Client: The site on this endoribonuclease, YoeB from Actinomycetota, features a tyrosine at the end of a helix rich in charged residues. How do substitutions in my minibinder fare against it?

The target sequence is: MRLDYADRELERKCTDERYMQRKLGAQVAKALKLRITELRYATEMADLLAGTGRWEELSGDLSGKWSARLTANWRLVVRPGEGEAHAVIVVEIVDYHRR

The starting binder is: SMEEYIKNAIQDLISLLEEEEDEDKVGDLSPLFAIIVRHIFKLGKNISVPNKSEKVFRYLKKLGKMFNKKYGDTIRVTIESKGDRVYFLVKRVQ

Structure prediction before any mutation:
Amino acid sequence: MRLDYADRELERKCTDERYMQRKLGAQVAKALKLRITELRYATEMADLLAGTGRWEELSGDLSGKWSARLTANWRLVVRPGEGEAHAVIVVEIVDYHRR
Amino acid sequence: SMEEYIKNAIQDLISLLEEEEDEDKVGDLSPLFAIIVRHIFKLGKNISVPNKSEKVFRYLKKLGKMFNKKYGDTIRVTIESKGDRVYFLVKRVQ
């Protein structure tokens, strides 16, 4: 799928390996590279459910979004692009311990 | 082309597998592997790429076994080494 990004900071974190490692650390960056590669070569969101179950479709207030585990506390959140079956939008990279 | 798209995905998978030193973490690549196998199945012909290393070949075989365990009643993949190439042999199970 083609990847779009909610903002330029997210784009840089997902496309610049040196930047992503500096901002996220080596472990999170390694997982992020893998999840981004899965998104790149998936043709539809359901393709992400193949394998170890690291991707899940969100419900409730987050309906329409999908989440991937990067590490124990880190998540990658995406949503399908409106009107394009082959596009996905990176919405956030979140650490649940940052609150 | 679709074949070139699939070969690019395999090369990206191989690069990620080369970086993995912990065999117990190879399963983290199962979603990407499954995406690739489904593309090969839709393409309708087997794909080969250069064999990167014995480690990468071993990891690909492990991923193939994991895929067949989960999906092998519908689609089956066989990973074979022949000459200096690795073959992705994908077929429908009858």
């Amino acid at each position: 799928m083609r990847l779009d990004y909610a903002d330029r900071e997210l784009e840089r974190k997902c496309t610049d390996e040196r930047y992503m490692q500096r901002k996220l650390g080596a472990q999170v960056a390694k997982a992020l590279k893998l999840r981004i590669t899965e998104l790149r070569y998936a043709t539809e969101m359901a393709d992400l459910l193949a394998g170890t179950g690291r991707w899940e479709e969100l419900s409730g207030d987050l309906s329409g979004k999908w989440s991937a585990r990067l590490t124990a506390n880190w998540r990658l959140v995406v949503r399908p692009g409106e009107g394009e079956a082959h596009a996905v939008i990176v919405v956030e990279i979140v650490d649940y311990h940052r609150r | 082309s679709m074949e070139e798209y699939i070969k690019n995905a395999i090369q990206d998978l191989i690069s990620l597998l080369e970086e993995e030193e912990d065999e117990d973490k190879v399963g983290d690549l199962s979603p990407l592997f499954a995406i690739i196998v489904r593309h090969i199945f839709k393409l309708g012909k087997n794909i080969s790429v250069p064999n990167k290393s014995e480690k990468v070949f071993r990891y690909l075989k492990k991923l193939g076994k994991m895929f067949n365990k989960k999906y092998g009643d519908t689609i089956r993949v066989t990973i074979e080494s022949k000459g200096d190439r690795v073959y992705f042999l994908v077929k429908r199970v009858q």

Consultant: Every structure and binding outcome here is a computed prediction, not a measurement. That tyrosine is the target's Tyr41. Each candidate is compared with its parent, the best design so far.

Client: Take p.Ile35Arg with p.Lys70Trp. The binder's Ile35, in helix 2, rests against target Glu38, Tyr41, Ala42 and Asp47; Lys70, in helix 3, hydrogen-bonds to the target's Gly51 backbone. True or false: predicted binding is looser.

Consultant: True, far looser. No reliable pose emerges, so contacts cannot show which substitution is responsible.

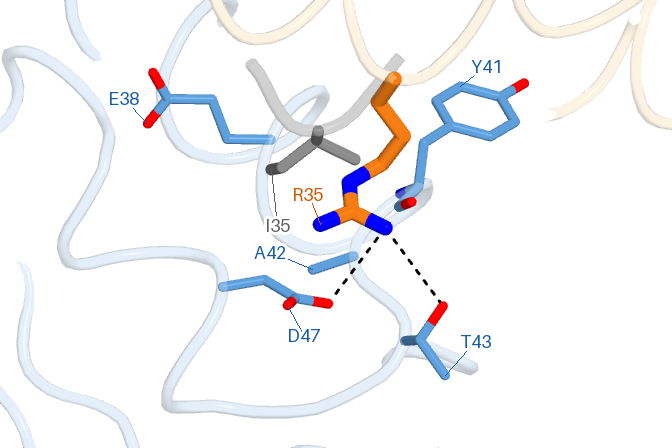
Position 35 in p.Ile35Arg, old side chain gray and new orange, with target residues including Glu38, Tyr41 and Asp47 in blue. Dashes in these pictures mark polar contacts in a single prediction; only those that persist from model to model count as bonds in the text.

Client: Binder Asp28, in helix 2, forms a salt bridge with target Arg54 and a backbone hydrogen bond to Arg35. Tyr71, in helix 3, grazes target Leu49, Ala50 and Gly51. Is p.Asp28Glu with p.Tyr71Phe predicted to bind more strongly?

Consultant: Yes, and it becomes the parent. Glu28 only brushes target Lys30, Leu34, Arg35 and Arg54, and Phe71 skims Ala50 and Gly51. These faint contacts don't explain the gain.

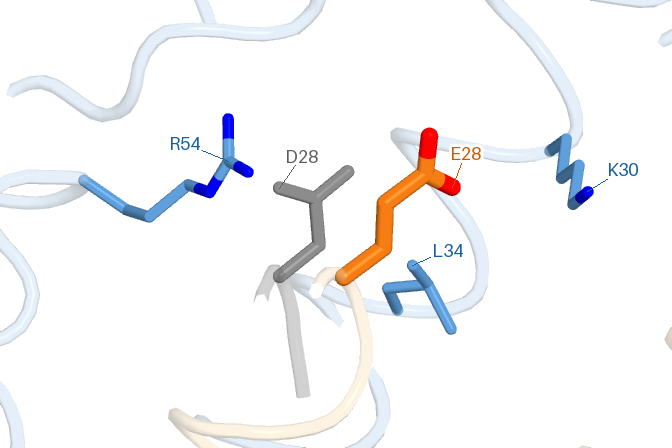
The p.Asp28Glu substitution beside target Lys30, Leu34 and Arg54.

Client: Binder Glu19, in helix 1, forms a salt bridge with target Lys33. Suppose I say p.Glu19Tyr would impair recognition. True?

Consultant: True, predicted recognition suffers greatly. Tyr19 finds no lasting contact, probably because a neutral ring cannot replace the carboxylate's attraction to lysine.

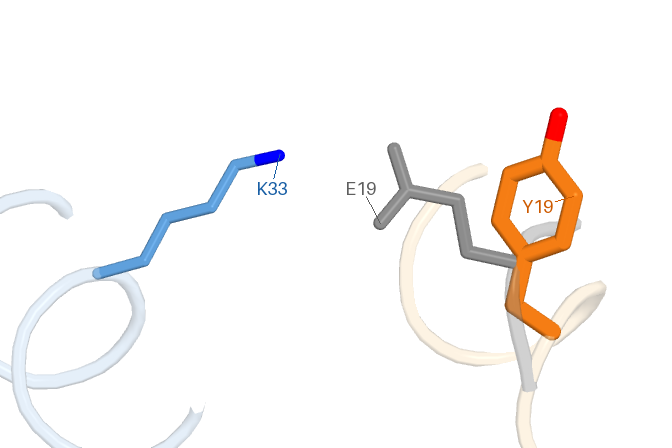
The p.Glu19Tyr substitution beside target Lys33.

Client: Binder Tyr5, in helix 1, hydrogen-bonds to the backbone of target Arg40 and Tyr41 and lies against Tyr41 and Thr43. Does p.Tyr5Ile with p.Glu19Tyr destabilize the association?

Consultant: Yes, the modelled association is much less stable. Ile5 hardly reaches target Tyr41, Tyr19 has no steady partner, and binder Asn8 loses its hydrogen bond and packing with Tyr41. Since p.Glu19Tyr is very costly alone, isoleucine's share is unclear.

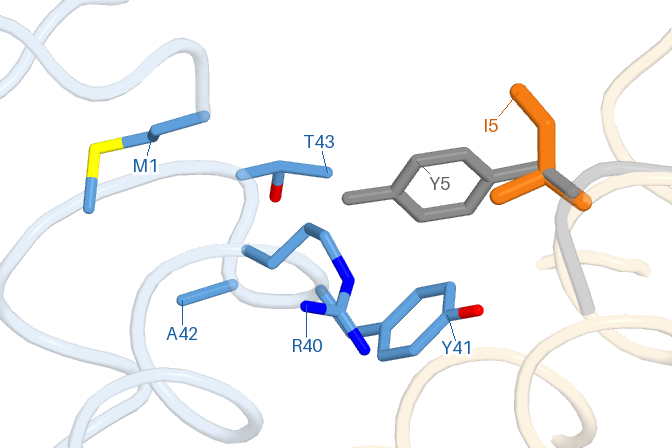
The p.Tyr5Ile substitution near target Arg40, Tyr41 and Thr43.

Client: Is p.Tyr5Glu with p.Phe71Tyr predicted to improve on the parent? It replaces that same Tyr5, plus the ring skimming target Ala50 and Gly51.

Consultant: No, it is a large step backward. Glu5 only grazes target Tyr41, Tyr71 leans on Ala50, and binder Leu16 leaves target Leu34. Lost packing at position 5 may matter, but the two substitutions aren't separated.

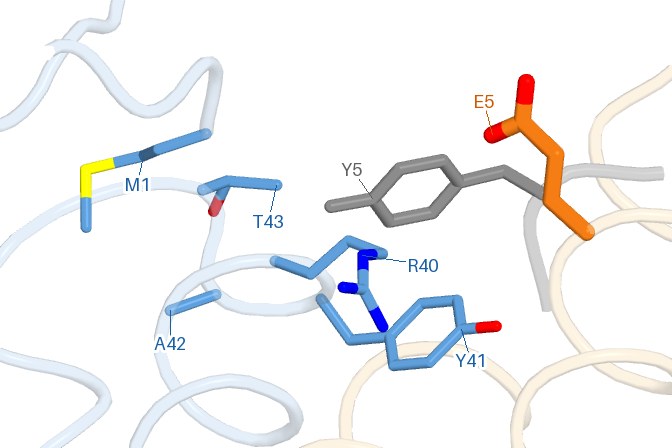
The p.Tyr5Glu substitution near target Arg40, Tyr41 and Thr43.

Client: Binder Asp12, in helix 1, pairs with target Arg40, and both hydrogen-bonds to and packs against Tyr41. True or false: p.Asp12Ile loosens predicted binding.

Consultant: True, by a wide margin. Ile12 contacts target Thr37 instead, and binder Tyr5 and Asn8 lose hydrogen bonds to Tyr41. Binder Glu28 and Leu32 gain contacts, apparently too little to offset the disrupted polar network around Tyr41.

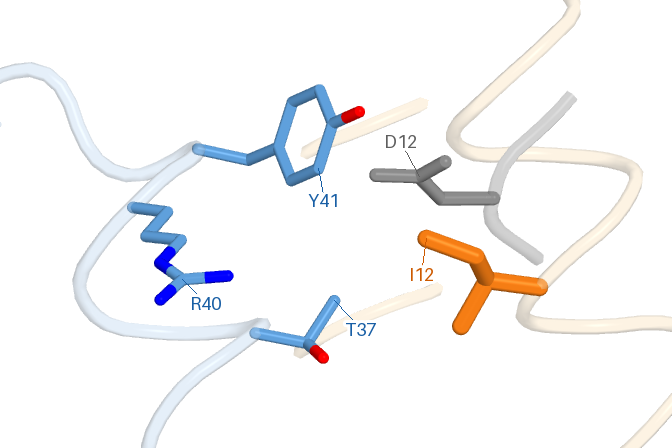
The p.Asp12Ile substitution with target Thr37, Arg40 and Tyr41.

Client: Back to binder Tyr5, with its bonds to the target's Arg40 and Tyr41 backbone. Is p.Tyr5Trp predicted to bind more strongly?

Consultant: No, more weakly. Trp5 still lies against Tyr41, but without those bonds. Binder Asn8 loses its bond to Tyr41 and Asp12 its bridge to Arg40, although Glu28 gains one to target Arg54. The bulkier ring may unsettle its neighbors.

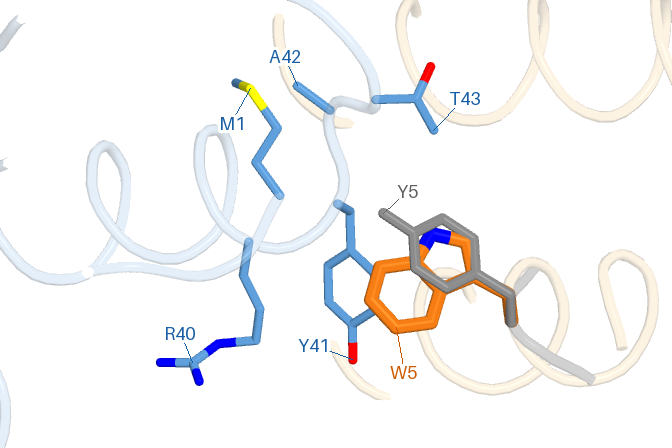
The p.Tyr5Trp substitution near target Arg40, Tyr41 and Thr43.

Client: In this parent, Ile35 rests against target Glu38. Is it true that p.Ile35Arg alone would impair recognition?

Consultant: True, and the predicted loss is large. Arg35 forms a salt bridge with target Asp47 and touches Tyr41 and Ala42, but the binder shifts. Despite new contacts elsewhere, its Tyr5 and Asn8 lose interactions with Tyr41, and Pro31 leaves Glu38. The long, charged side chain seems to fit only by displacing the interface.

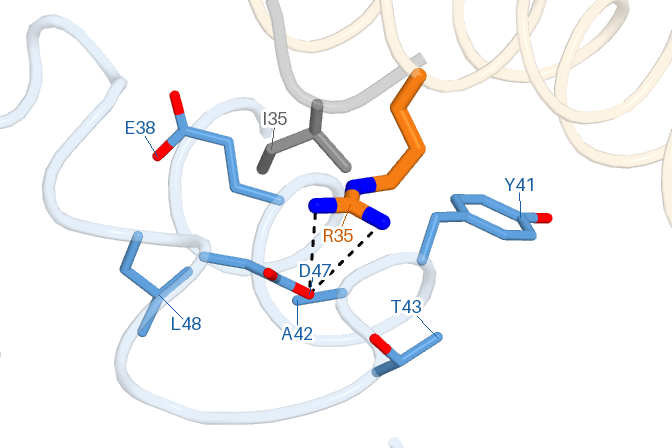
The p.Ile35Arg substitution among target Glu38, Tyr41, Ala42 and Asp47.

Client: Binder Leu29, in helix 2, sits against target Leu34. Does p.Leu29Tyr make the association less stable?

Consultant: No, predicted stability rises, and this becomes the parent. Tyr29 keeps the Leu34 contact. Binder Leu16 gains target Lys33, and Glu28 engages Arg35 and Arg54, while some Tyr41 packing and Asp12's bridge to Arg40 disappear. The broader ring may seat this end of the interface better.

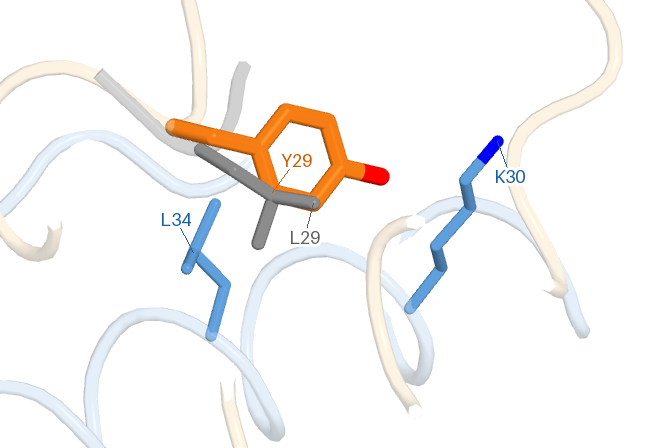
The p.Leu29Tyr substitution beside target Lys30 and Leu34.

Client: Binder Pro31, also in helix 2, touches target Glu38 and Gly51. Is p.Pro31Leu a predicted improvement?

Consultant: Yes, and it is carried forward. Leu31 keeps both contacts and adds target Leu48 and Ala50, though binder Glu28 loses its bond to Arg35 and Phe71 eases off Ala50. Added nonpolar packing may help, as may removing a proline, which constrains a helix's backbone.

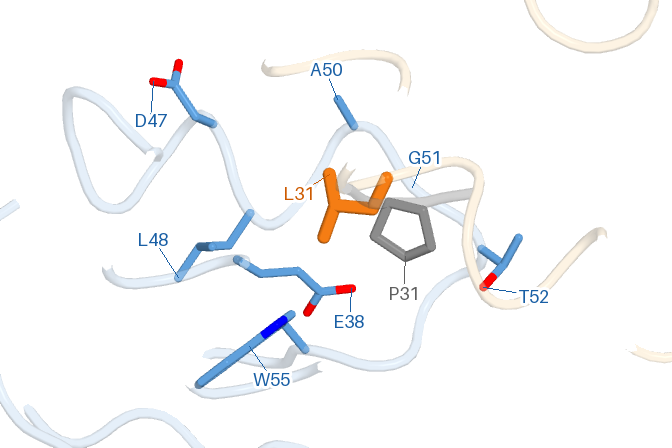
The p.Pro31Leu substitution among target Glu38, Leu48, Ala50 and Gly51.

Client: Binder Tyr5 now simply packs against target Tyr41, while Glu28 brushes Leu34, Arg35, Glu38 and Arg54. True or false: p.Tyr5Phe with p.Glu28Asp loosens predicted binding.

Consultant: False; it is roughly equal, and the parent stays. Phe5 keeps the Tyr41 contact and Asp28 pairs with target Arg54. The Tyr5 hydroxyl looks dispensable here, unless the two effects cancel.

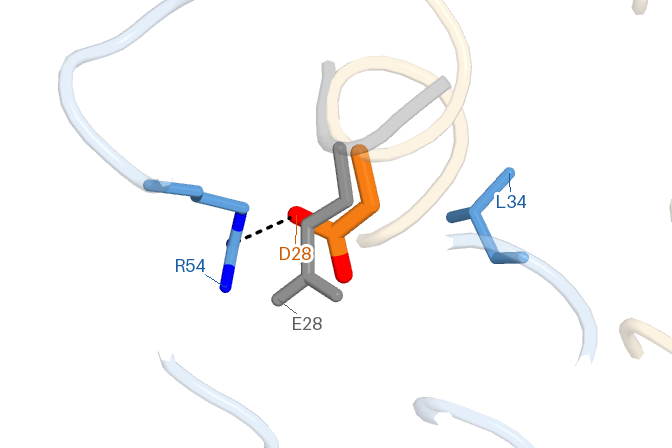
The p.Glu28Asp substitution beside target Leu34 and Arg54.

Client: Binder Asp12 still hydrogen-bonds to and lies against target Tyr41, and Phe71 just reaches Ala50. Is p.Asp12Tyr with p.Phe71Met predicted to bind more strongly?

Consultant: No, far more weakly. Tyr12 meets target Thr37, Met71 has no steady contact, and binder Leu16 comes away from target Lys33, Leu34 and Thr37. The resemblance to p.Asp12Ile suggests that losing aspartate matters, though methionine may contribute.

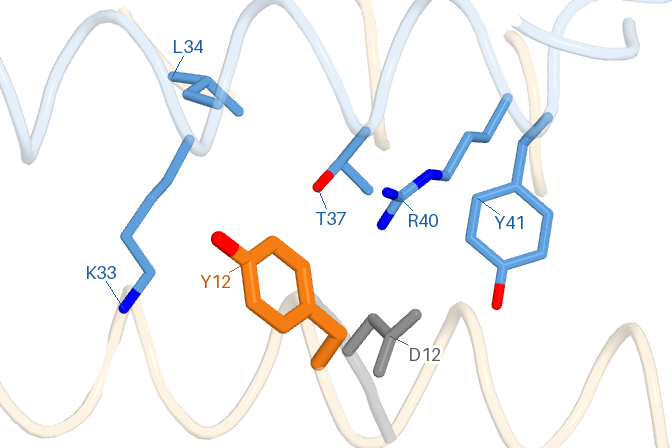
The p.Asp12Tyr substitution with target Thr37, Arg40 and Tyr41.

Client: Binder Lys42, in helix 2, grazes target Thr43. Would it be true to say p.Lys42Leu impairs recognition?

Consultant: No, predicted recognition holds steady, and the parent is kept. Leu42 makes no persistent contact, so this position seems peripheral.

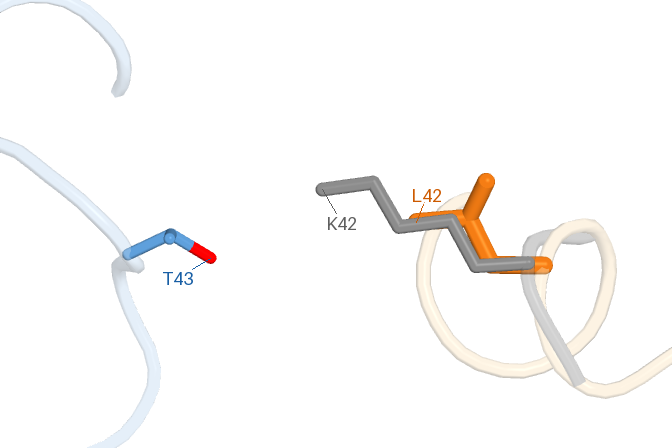
The p.Lys42Leu substitution beside target Thr43.

Client: Binder Leu31 covers target Glu38, Leu48, Ala50 and Gly51; His39, in helix 2, hydrogen-bonds to the Tyr41 backbone. Does p.Leu31Gly with p.His39Lys destabilize the association?

Consultant: No, computed stability is about the same, so neither is retained. Gly31 makes only glancing contacts, but Lys39 keeps the backbone bond, packs against Tyr41 and bonds to target Thr43. Binder Glu28 and Phe71 also regain contacts. These gains may offset the missing leucine, or its packing may matter less than the absence of proline.

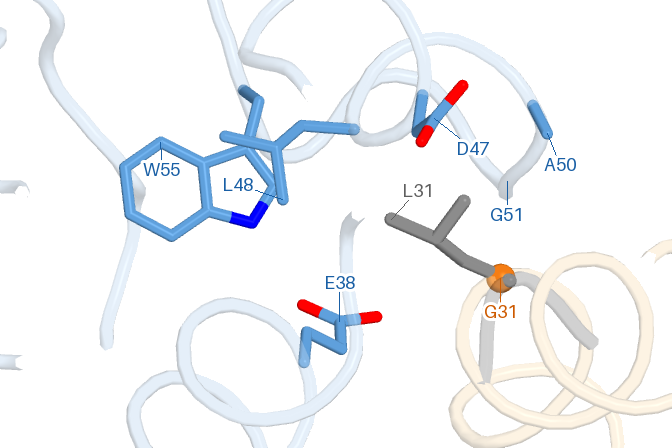
The p.Leu31Gly substitution among target Glu38, Leu48, Ala50 and Gly51.

Client: Binder Glu20, in a loop, forms a salt bridge with target Lys30. Is p.Glu20Asp, with p.Leu31Phe replacing that same leucine, a predicted improvement?

Consultant: No, a step backward. Asp20 keeps the bridge, and Phe31 keeps leucine's contacts while adding target Asp47. The contacts don't explain the decline, and either substitution could cause it.

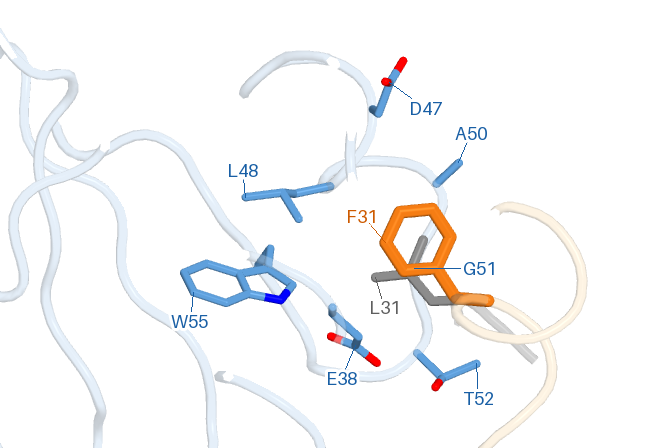
The p.Leu31Phe substitution among target Glu38, Asp47, Leu48 and Ala50.

Client: Binder Glu19 pairs with target Lys33, close to the like-charged Glu17, and Lys70 now bonds to the target's Ala50 backbone. True or false: p.Glu19Gln with p.Lys70Tyr loosens predicted binding.

Consultant: True, severely, and the binder cannot be placed with confidence. Losing polar links on separate sides of the site is a plausible cause, but neither substitution is isolated.

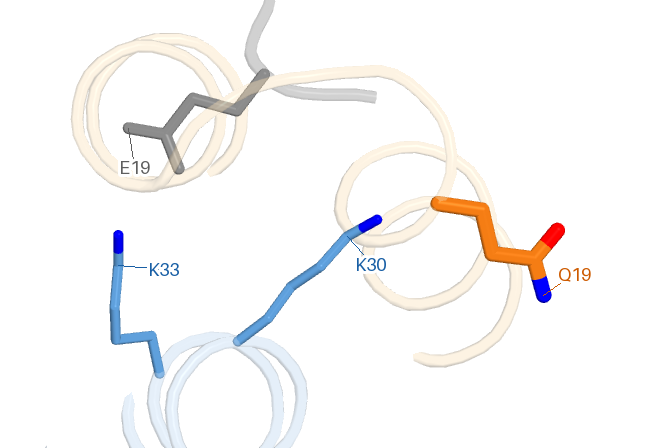
The p.Glu19Gln substitution, overlaid on the parent's pose, near target Lys30 and Lys33.

Client: Binder Leu32, in helix 2, lies against target Leu34, Thr37 and Glu38, while Leu31 spans Glu38, Leu48, Ala50 and Gly51. Is p.Leu31Lys with p.Leu32His predicted to bind more strongly?

Consultant: No, much more weakly, with no dependable pose. Making both leucines polar probably spoils the central nonpolar patch.

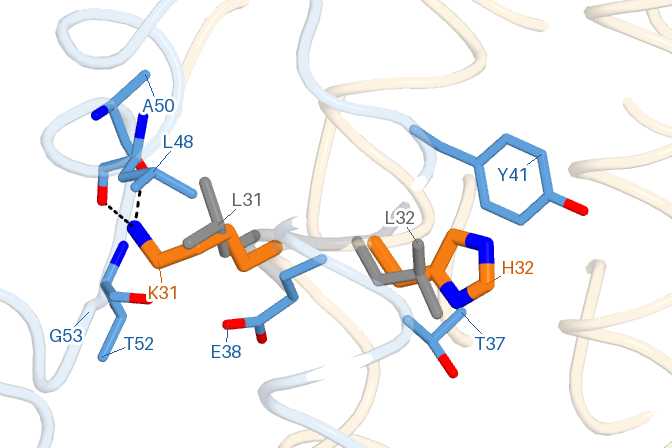
The p.Leu31Lys and p.Leu32His substitutions near target Thr37, Glu38, Tyr41 and Leu48.

Client: Suppose only Leu31, with those same contacts, changes: p.Leu31Glu would impair recognition. True?

Consultant: True, predicted recognition declines. Glu31 hydrogen-bonds to the backbone of target Thr52 and Arg54, and binder Glu28 gains contacts. But Glu31 gives up Leu48 and Ala50 and sits beside the target's negative Glu38, where repulsion likely outweighs the new bonds.

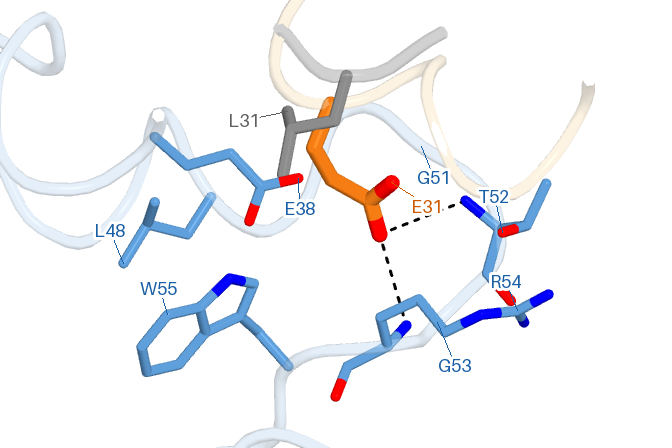
The p.Leu31Glu substitution among target Glu38, Gly51, Thr52 and Arg54.

Client: Binder Tyr5 rests against target Tyr41. Does p.Tyr5Arg make the association less stable?

Consultant: No, modelled stability is comparable, and the parent stays. Arg5 packs against Tyr41 and hydrogen-bonds to the target's Arg40 backbone, suggesting that a long side chain can stand in for the ring.

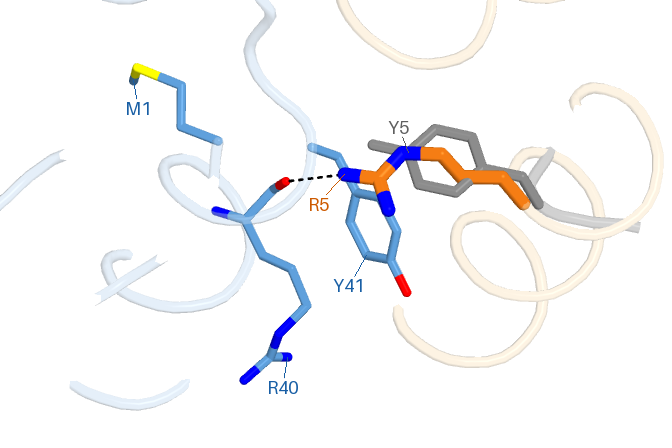
The p.Tyr5Arg substitution near target Met1, Arg40 and Tyr41.

Client: Which design ranks highest overall?

Consultant: The one carrying p.Asp28Glu, p.Leu29Tyr, p.Pro31Leu and p.Tyr71Phe. It ranks far above the start, with a confidently predicted interface.

Its sequence is: SMEEYIKNAIQDLISLLEEEEDEDKVGEYSLLFAIIVRHIFKLGKNISVPNKSEKVFRYLKKLGKMFNKKFGDTIRVTIESKGDRVYFLVKRVQ

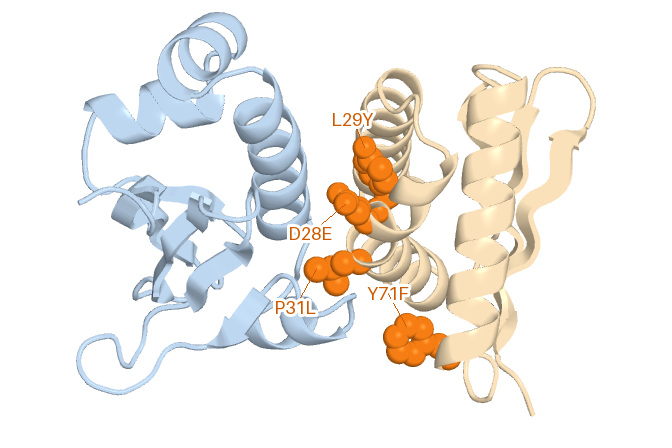
The whole final complex, target pale blue and binder pale orange, with side chains that differ from the start as orange spheres.

Client: What does this target want from a binder?

Consultant: The predictions favor a binder that surrounds target Tyr41, with Asp12 and His39 hydrogen-bonding to it and Tyr5, Ala9 and Ile35 packed against it. Position 5 also accepts arginine, and apparently phenylalanine. Along the target's helix, they favor Leu16, Tyr29 and Leu32 around Leu34, and an acid at 19 facing Lys33. Leucine suits position 31, between target Glu38 and Leu48, though glycine is tolerated alongside Lys39. The best design also keeps Glu20 paired with target Lys30 and Lys70 bonded to the Ala50 backbone, although neither is varied alone.

The predictions disfavor trading the acids at 12 or 19 for hydrophobic or aromatic side chains, as well as tryptophan at 5, arginine at 35, glutamate at 31, and polar residues at 31 and 32 together.